The target is CsgE, a curli production assembly/transport protein from Salinibacter ruber; the sequence used may be a single domain of it. Its site combines a strand surface with a neighbouring helical face.

Target sequence: MKKGISVAGLIIDRTHSVIGRDFQDAFNDHWTEPEGVSSFTIRIDEQPLPQFGSKIQVSVEGTTLFQAQLRPEYQRIRKAARQAAARTRYYLQEFYEPREVY

Starting 67-residue minibinder: MKKEVKIIEEDNILWVATSDEDDNLAAVIEKPDGTLVFLLTTEDSDEVVEAKSKEELIELIEEILNQ

The two are predicted to dock like this:
Amino acid sequence: MKKGISVAGLIIDRTHSVIGRDFQDAFNDHWTEPEGVSSFTIRIDEQPLPQFGSKIQVSVEGTTLFQAQLRPEYQRIRKAARQAAARTRYYLQEFYEPREVY
Amino acid sequence: MKKEVKIIEEDNILWVATSDEDDNLAAVIEKPDGTLVFLLTTEDSDEVVEAKSKEELIELIEEILNQ
């Protein structure tokens, strides 16, 4: 259960814009590994919103927990990332049941 | 002014939107017994809110946000 080789899980980054990279960086800055939870995959997905910015979605194993429509405004991106990280950690800690796949 | 809370149902997900952050949607978690759970994140703290109905959930979140 110690951090080292992905004992907690994976974060799959599917972002590709400046907005997405800023979101991912801020998400990682606020991310705290949930205690006693392993074998999870977090996906961060980005969809462009032409002439506005991007839509960011955060999900765990297909369950969507958070989404945001973001402009390239760093403080709003950072705030959204903190919210996403907190909600994802809470979901993993309280409601996620890892499956025994092997 | 007063911050308002809405719950939006989309694709069998209950989303919470607040008037001061309506660009961000966060999912409500439903327990098997029907209890609705929402993690309210603010700049100062994170607070777990539990309610038995959407209407109660809205009321509780609005009460916290408008203190």

The site's strand part runs from target Thr64 to Leu70, and its helical part includes Arg76, Lys79, Ala80, Arg82, Gln83, Ala86, Arg87, Tyr90, Tyr91 and Phe95. Every residue mentioned with a number below 50 is the binder's; higher numbers are the target's.

All structures and binding outcomes here are computed, with no experiment behind them. Each variant is built on, and compared with, the incumbent: the best design so far.

Does the p.Ala27Gln/p.Asp46Trp/p.Val48Tyr variant retain less affinity than the starting design?

Prediction: Yes, far less. Originally, Ala27 pairs its backbone with target Leu65, Asp46 forms a salt bridge with Arg82, and Val48 rests against Tyr90. All three replacements are larger, so crowding is plausible, but the variant has no reliable docked structure to check.

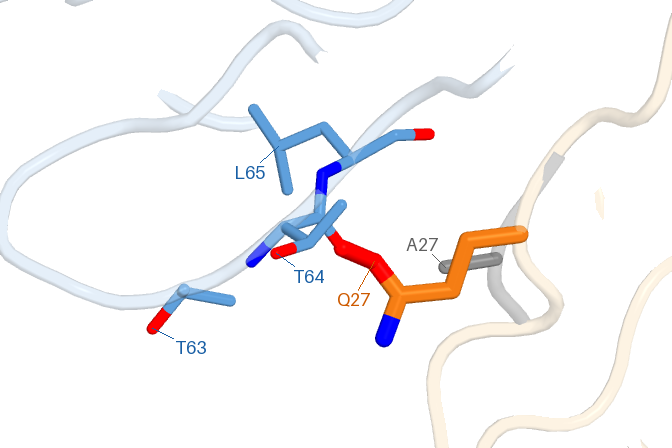
Close-up of p.Ala27Gln beside target Thr63, Thr64 and Leu65, with the old side chain gray, the new one orange and target residues blue. Each close-up shows one of several predicted models, with close polar atoms joined by dashes; the text follows the consensus of the predictions, so the two can differ.

Following p.Asn24Val/p.Phe38Lys/p.Thr41Ser, how does the binder compare with the incumbent?

Prediction: It binds worse. In the incumbent, Asn24 lies against target Phe66 and hydrogen-bonds to Gln83, Phe38 grazes Arg87, and Thr41 both packs and hydrogen-bonds there. Valine cannot supply asparagine's side-chain bond, and lysine may repel arginine, though the variant's placement is too uncertain to confirm either explanation.

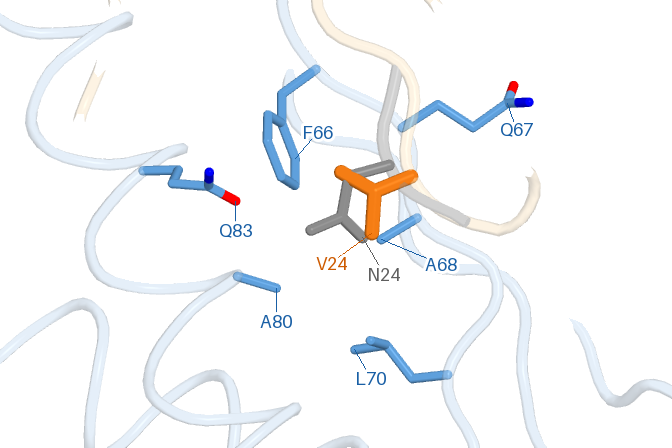
The p.Asn24Val swap near target Phe66, Ala68 and Gln83.

Good or bad for binding: p.Glu21Gly/p.Asp23Glu/p.Leu25Val/p.Val48Ile?

Prediction: Bad. Gly21 gives up the hydrogen bond to target Gln83, and Glu23 leans on Gln69 without the former backbone bond. Val25 and Ile48 keep their predecessors' contacts. Target Arg87 gains a bond to the Ala27 backbone but loses Thr41. The lost contacts may outweigh the gains.

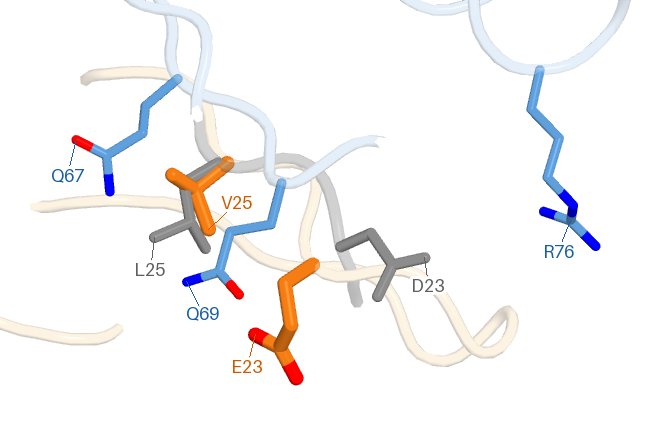
The p.Asp23Glu/p.Leu25Val swaps with target Gln67, Gln69 and Arg76.

Any binding penalty from p.Trp15Arg/p.Asp23Phe/p.Leu25His?

Prediction: Yes, a penalty. Trp15 covers target Thr64, Phe66 and Gln67, whereas Arg15 finds no lasting partner. Phe23 and His25 lose the backbone bonds to Gln69 and Gln67, and Asn24 reaches Ala68 but releases Gln83. The pairing of binder and target strands appears to loosen.

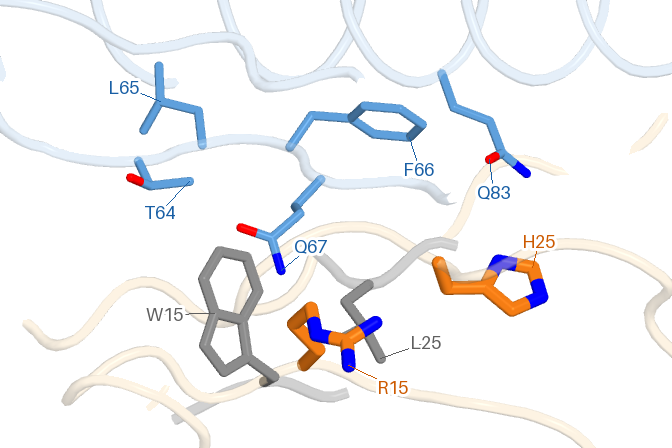
The p.Trp15Arg/p.Leu25His swaps along target Thr64 to Gln67.

Does binding rise after p.Trp15Leu/p.Ala26Gln/p.Ala27Glu/p.Thr42Gln?

Prediction: No, it falls. Leu15 reaches only target Gln67, and Glu27 trades its backbone pairing with Leu65 for a bond to Arg87. Gln26 adds Phe66 packing and an Arg87 hydrogen bond, while Gln42 keeps the backbone bond to Arg82. The additions seemingly fail to repay reduced strand contact.

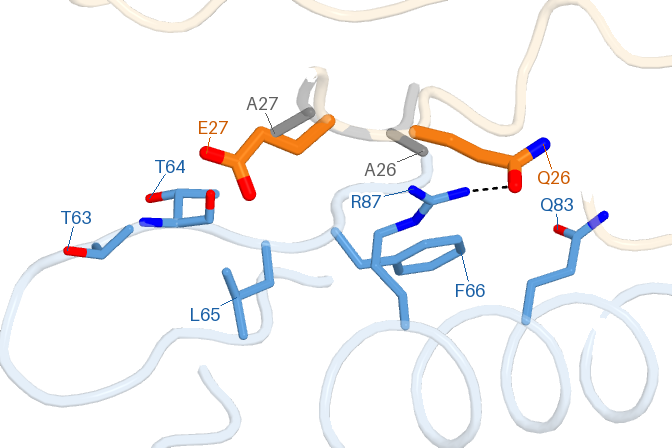
The p.Ala26Gln/p.Ala27Glu swaps near target Leu65, Phe66 and Arg87.

Does the p.Asp23Leu/p.Leu25Ile/p.Lys31Gly/p.Val48Trp variant hold the target less tightly than the incumbent?

Prediction: Yes, much less. The original residues meet target Gln69, Gln67, Phe95 and Tyr90, respectively. Glycine removes the side chain lying on Phe95, and tryptophan may be too large beside Tyr90. With no dependable model of the complex, these remain guesses.

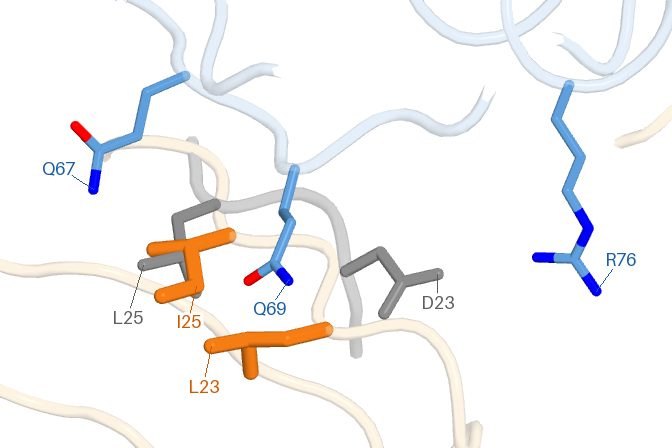
The p.Asp23Leu/p.Leu25Ile swaps with target Gln67, Gln69 and Arg76.

How does binding compare after p.Ile13Val?

Prediction: It is about the same, and the incumbent stays. Ile13 only brushes target Thr64, and the shorter valine makes no persistent contact, so there is apparently little to lose.

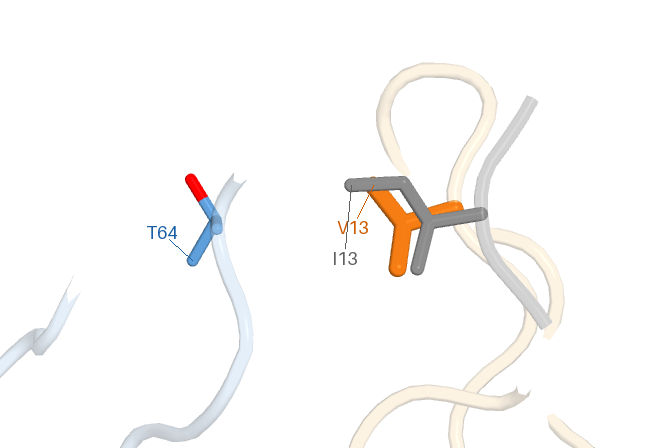
The p.Ile13Val swap beside target Thr64.

Is p.Trp15Lys good or bad for binding?

Prediction: Bad. Lysine hydrogen-bonds to target Gln67 but abandons tryptophan's packing across the strand. Farther away, Asn24 loses its bond to Gln83 and Thr41 lets go of Arg87. A flexible, charged chain seems a poor substitute for a ring here.

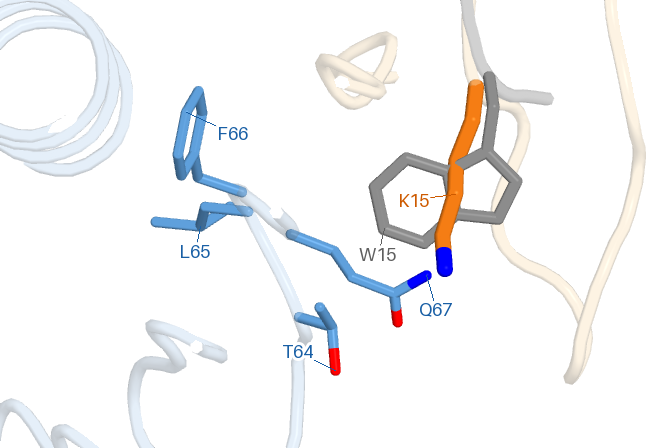
The p.Trp15Lys swap facing target Thr64, Phe66 and Gln67.

Does p.Ile13Ser/p.Ala26Glu/p.Ala27Gln/p.Val48Trp carry a binding penalty?

Prediction: Yes, it does. The incumbent's Ala26 and Ala27 sit against target Arg87 and Leu65, with Val48 on Tyr90 and Ile13 just reaching Thr64. Enlarging the first three could obstruct a close fit, but no trustworthy binding arrangement emerges to show which swap matters.

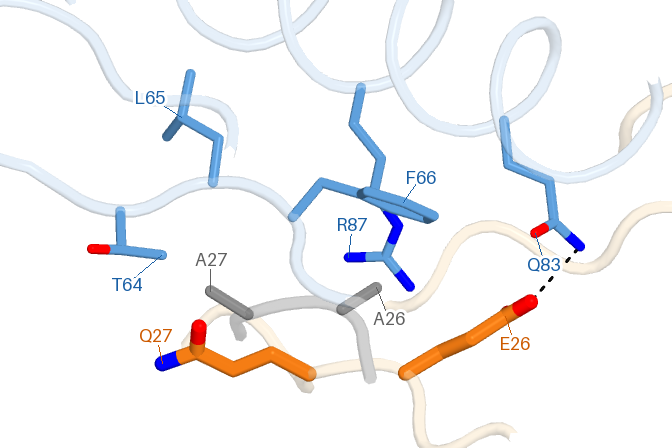
The p.Ala26Glu/p.Ala27Gln swaps near target Leu65, Phe66 and Arg87.

Does binding strengthen with p.Trp15Glu?

Prediction: No, it weakens. Like lysine, glutamate replaces the ring's broad packing with a hydrogen bond to target Gln67. Thr41 again loses Arg87, although Phe38 settles against it. Since both charges fare worse, the missing ring is the likelier cause.

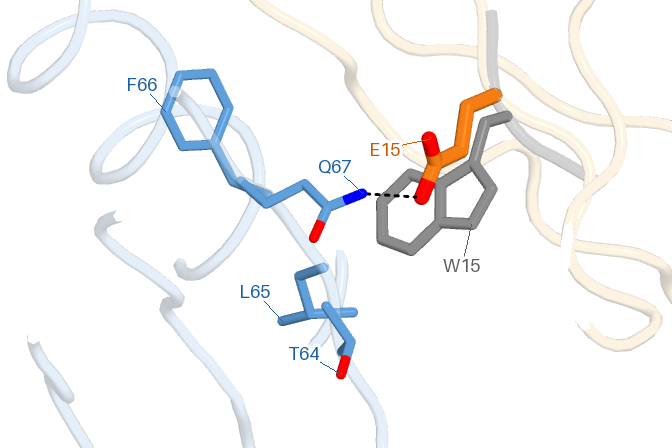
The p.Trp15Glu swap facing target Thr64, Phe66 and Gln67.

Is the p.Leu39Ile variant a weaker binder than the incumbent?

Prediction: Yes, it is weaker. Isoleucine keeps the packing on target Arg87 and Tyr90 and the backbone bond to Arg87, but misses Ala86. Thr41 also loses Arg87, while Asp23 gains packing on Gln69. Branching closer to the backbone probably fits this helical surface less well.

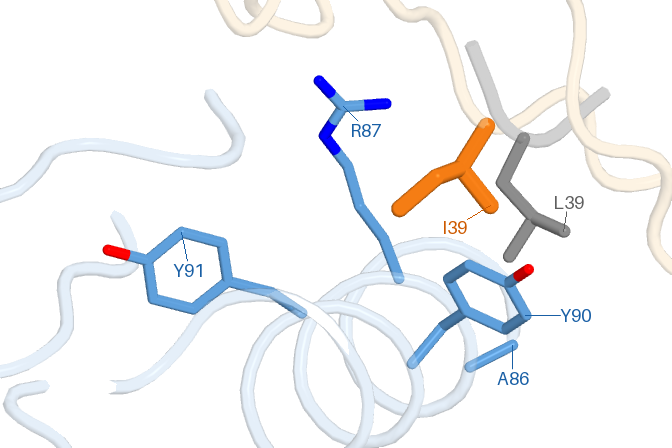
The p.Leu39Ile swap against target Ala86, Arg87 and Tyr90.

Following p.Thr41Val, how does the binder measure up?

Prediction: It binds far better and becomes the incumbent. Replacing threonine's hydroxyl with a methyl removes a hydrogen bond to target Arg87, yet valine packs on both Arg87 and Gln83. A similarly sized nonpolar group may suit the carbon-rich stems of those side chains.

The nearby binder loop also changes partners: Asp20 bonds through its backbone to target Lys79, Glu21 packs on Gln83, and Asp22 forms a salt bridge with Arg76, while Asp23 loses its backbone bond to Gln69.

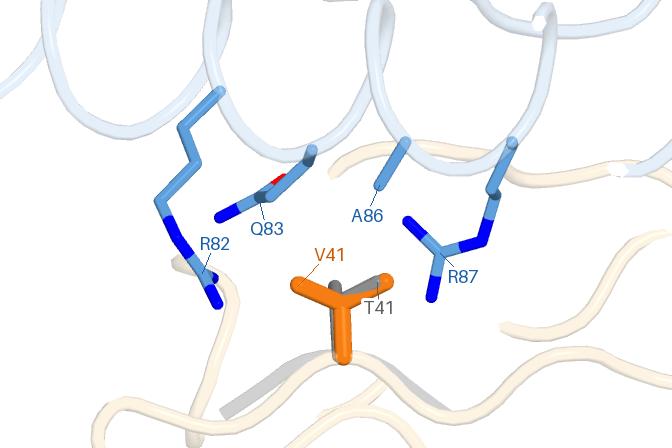
The p.Thr41Val swap among target Arg82, Gln83, Ala86 and Arg87.

Good or bad for binding: p.Asp20Trp/p.Asp22Ser/p.Lys31Tyr?

Prediction: Very bad. Trp20 and Ser22 disengage, removing the backbone bond to target Lys79 and the salt bridges with Arg76 and Lys79. Glu21 switches its salt bridge from Arg87 to Lys79, and Tyr31 preserves the packing on Phe95. The loop's lost hold on the helix is a plausible cause.

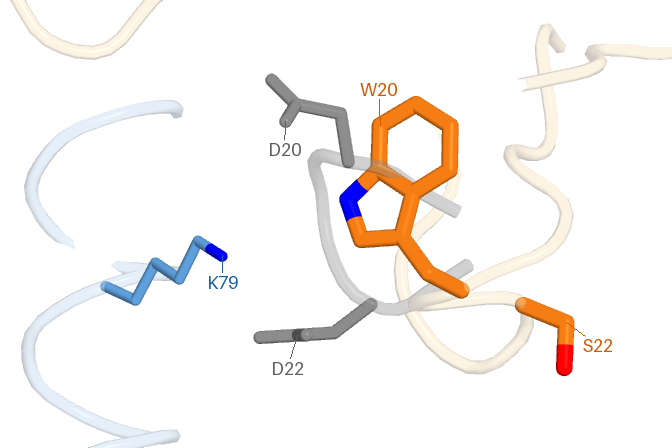
The p.Asp20Trp/p.Asp22Ser swaps near target Lys79, with the old binder laid onto the new pose.

Any cost to binding from p.Asp22Thr/p.Val41Ile/p.Thr42Trp?

Prediction: Yes, a large one. Thr22 loses aspartate's salt bridges, Ile41 keeps target Arg87 but misses Gln83, and Trp42 drops the backbone bond to Arg82. Asp23 regains its bond to Gln69, but the combined swaps appear to unsettle the fit along the helix.

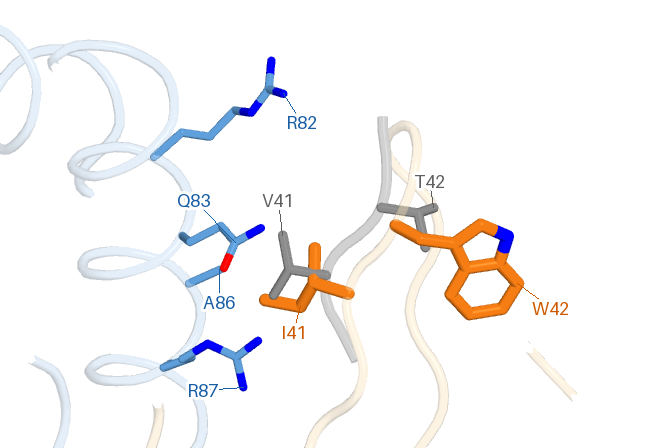
The p.Val41Ile/p.Thr42Trp swaps near target Arg82, Gln83 and Arg87.

Does binding rise after p.Asp23Gly/p.Asn24Phe/p.Ile29Leu?

Prediction: Yes, it rises, and all three swaps carry forward. Asn24 touches target Phe66, Ala68 and Gln83; Phe24 gives up the hydrogen bond to Gln83 but extends the packing to Arg76, Lys79 and Ala80, bridging strand and helix. Flexible Gly23 restores the backbone bond to Gln69, and Leu29 adds Tyr90 to its existing partners, Tyr91 and Phe95. Better nonpolar filling is a reasonable explanation, though no swap is tested alone.

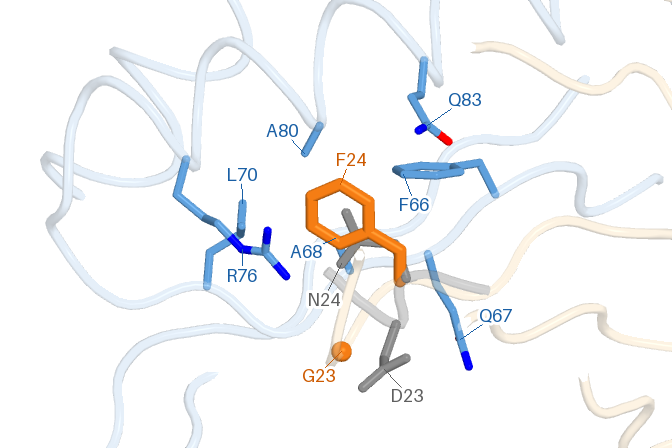
The p.Asp23Gly/p.Asn24Phe swaps with target Phe66, Ala68, Arg76, Ala80 and Gln83.

Does the p.Trp15Phe/p.Asp22Pro/p.Ala26Gly/p.Asp46Glu variant retain less affinity than the incumbent?

Prediction: No, it holds more and takes over as incumbent. Phe15 packs only on target Thr64, Gly26 merely skims the surface, and Glu46 loses the salt bridge to Arg82. Pro22 keeps the backbone bond to Arg76 that Asp22 makes by now, and may stiffen the loop. Glu10 gains a hydrogen bond to Gln67 and Ile13 packs on Thr64, while Val41 loses Arg87. These mixed changes do not clearly explain the improvement.

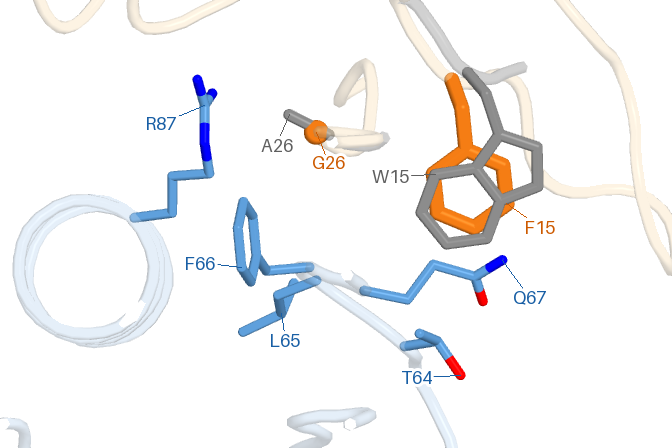
The p.Trp15Phe/p.Ala26Gly swaps near target Thr64, Phe66, Gln67 and Arg87.

How does p.Phe15His/p.Leu25Tyr/p.Ala27Glu compare with the incumbent?

Prediction: It binds worse. Tyr25 and Glu27 keep their backbone pairing and add packing on target Gln69 and Thr64, respectively. However, His15 leaves Thr64, as does Ile13, and Glu10 loses Gln67. The more polar ring may cover this patch less well, although the other swaps could contribute.

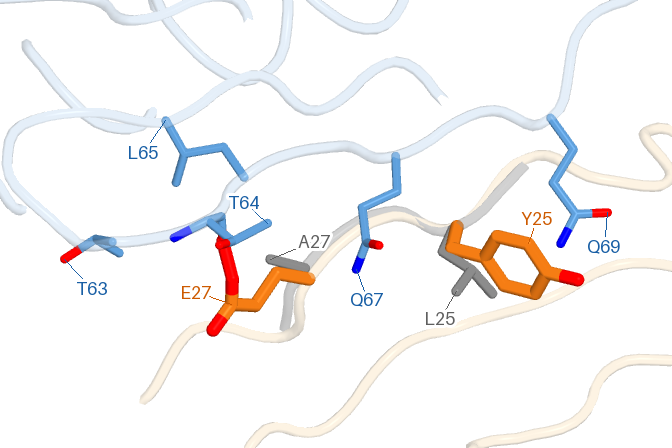
The p.Leu25Tyr/p.Ala27Glu swaps along target Thr64, Leu65, Gln67 and Gln69.

Is p.Gly23Arg/p.Glu30Phe/p.Lys31Leu/p.Leu39Ile good or bad for binding?

Prediction: Bad. Arg23 keeps the backbone bond to target Gln69, Leu31 still meets Phe95, and Phe30 loses a marginal contact there. Ile39 no longer packs on Ala86 or Arg87, Leu29 and Val37 leave Tyr90, and Pro22 releases Arg76. Despite some new packing elsewhere, the helical face seems less well covered, echoing the lone swap at 39.

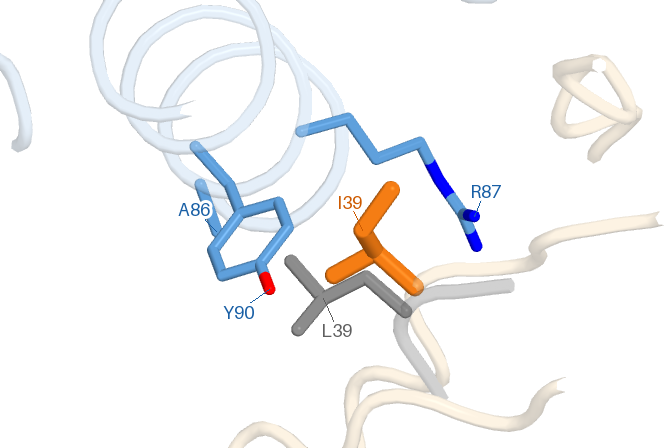
The p.Leu39Ile swap beside target Ala86, Arg87 and Tyr90.

Any binding penalty from p.Ser45Glu?

Prediction: None, and no bonus either, so the incumbent stays. Serine and glutamate alike only graze target Arg82. A salt bridge appears between Glu10 and target Lys55 without an evident benefit.

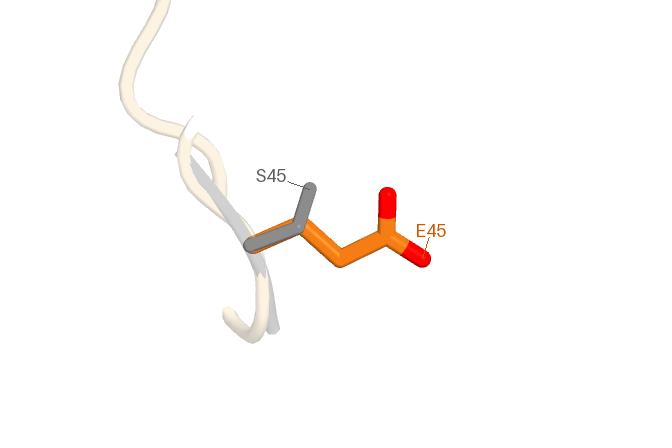
The p.Ser45Glu swap, with no target residue close enough to be drawn.

The best design overall carries p.Trp15Phe/p.Asp22Pro/p.Asp23Gly/p.Asn24Phe/p.Ala26Gly/p.Ile29Leu/p.Thr41Val/p.Asp46Glu. It is predicted to bind far better than the start, with a confidently modelled interface.

Final sequence: MKKEVKIIEEDNILFVATSDEPGFLGAVLEKPDGTLVFLLVTEDSEEVVEAKSKEELIELIEEILNQ

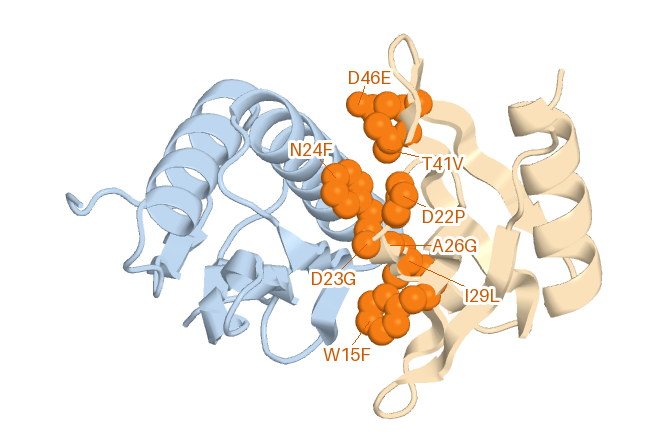
The final complex, with the target pale blue, the binder pale orange and side chains that differ from the start as orange spheres.

For this target, the predictions favor backbone pairing from binder positions 23, 25 and 27 to target Gln69, Gln67 and Leu65, supported by nonpolar packing. That means tryptophan or phenylalanine at 15 over Thr64, phenylalanine at 24 between strand and helix, leucine at 39 against Ala86, Arg87 and Tyr90, and valine at 41 against Gln83. Leu29, Lys31, Val37 and Val48 cover the aromatic patch of Tyr90, Tyr91 and Phe95, while the backbones of Pro22 and Thr42 hold Arg76 and Arg82. Of the adopted swaps, only valine at 41 is shown to help on its own.

The predictions disfavor lysine or glutamate at 15 and isoleucine at 39. Larger side chains at 26, 27 and 48 also look best avoided, though that evidence comes only from combined swaps. Even beside the target's many arginines, close fit appears to matter more than adding polar contacts.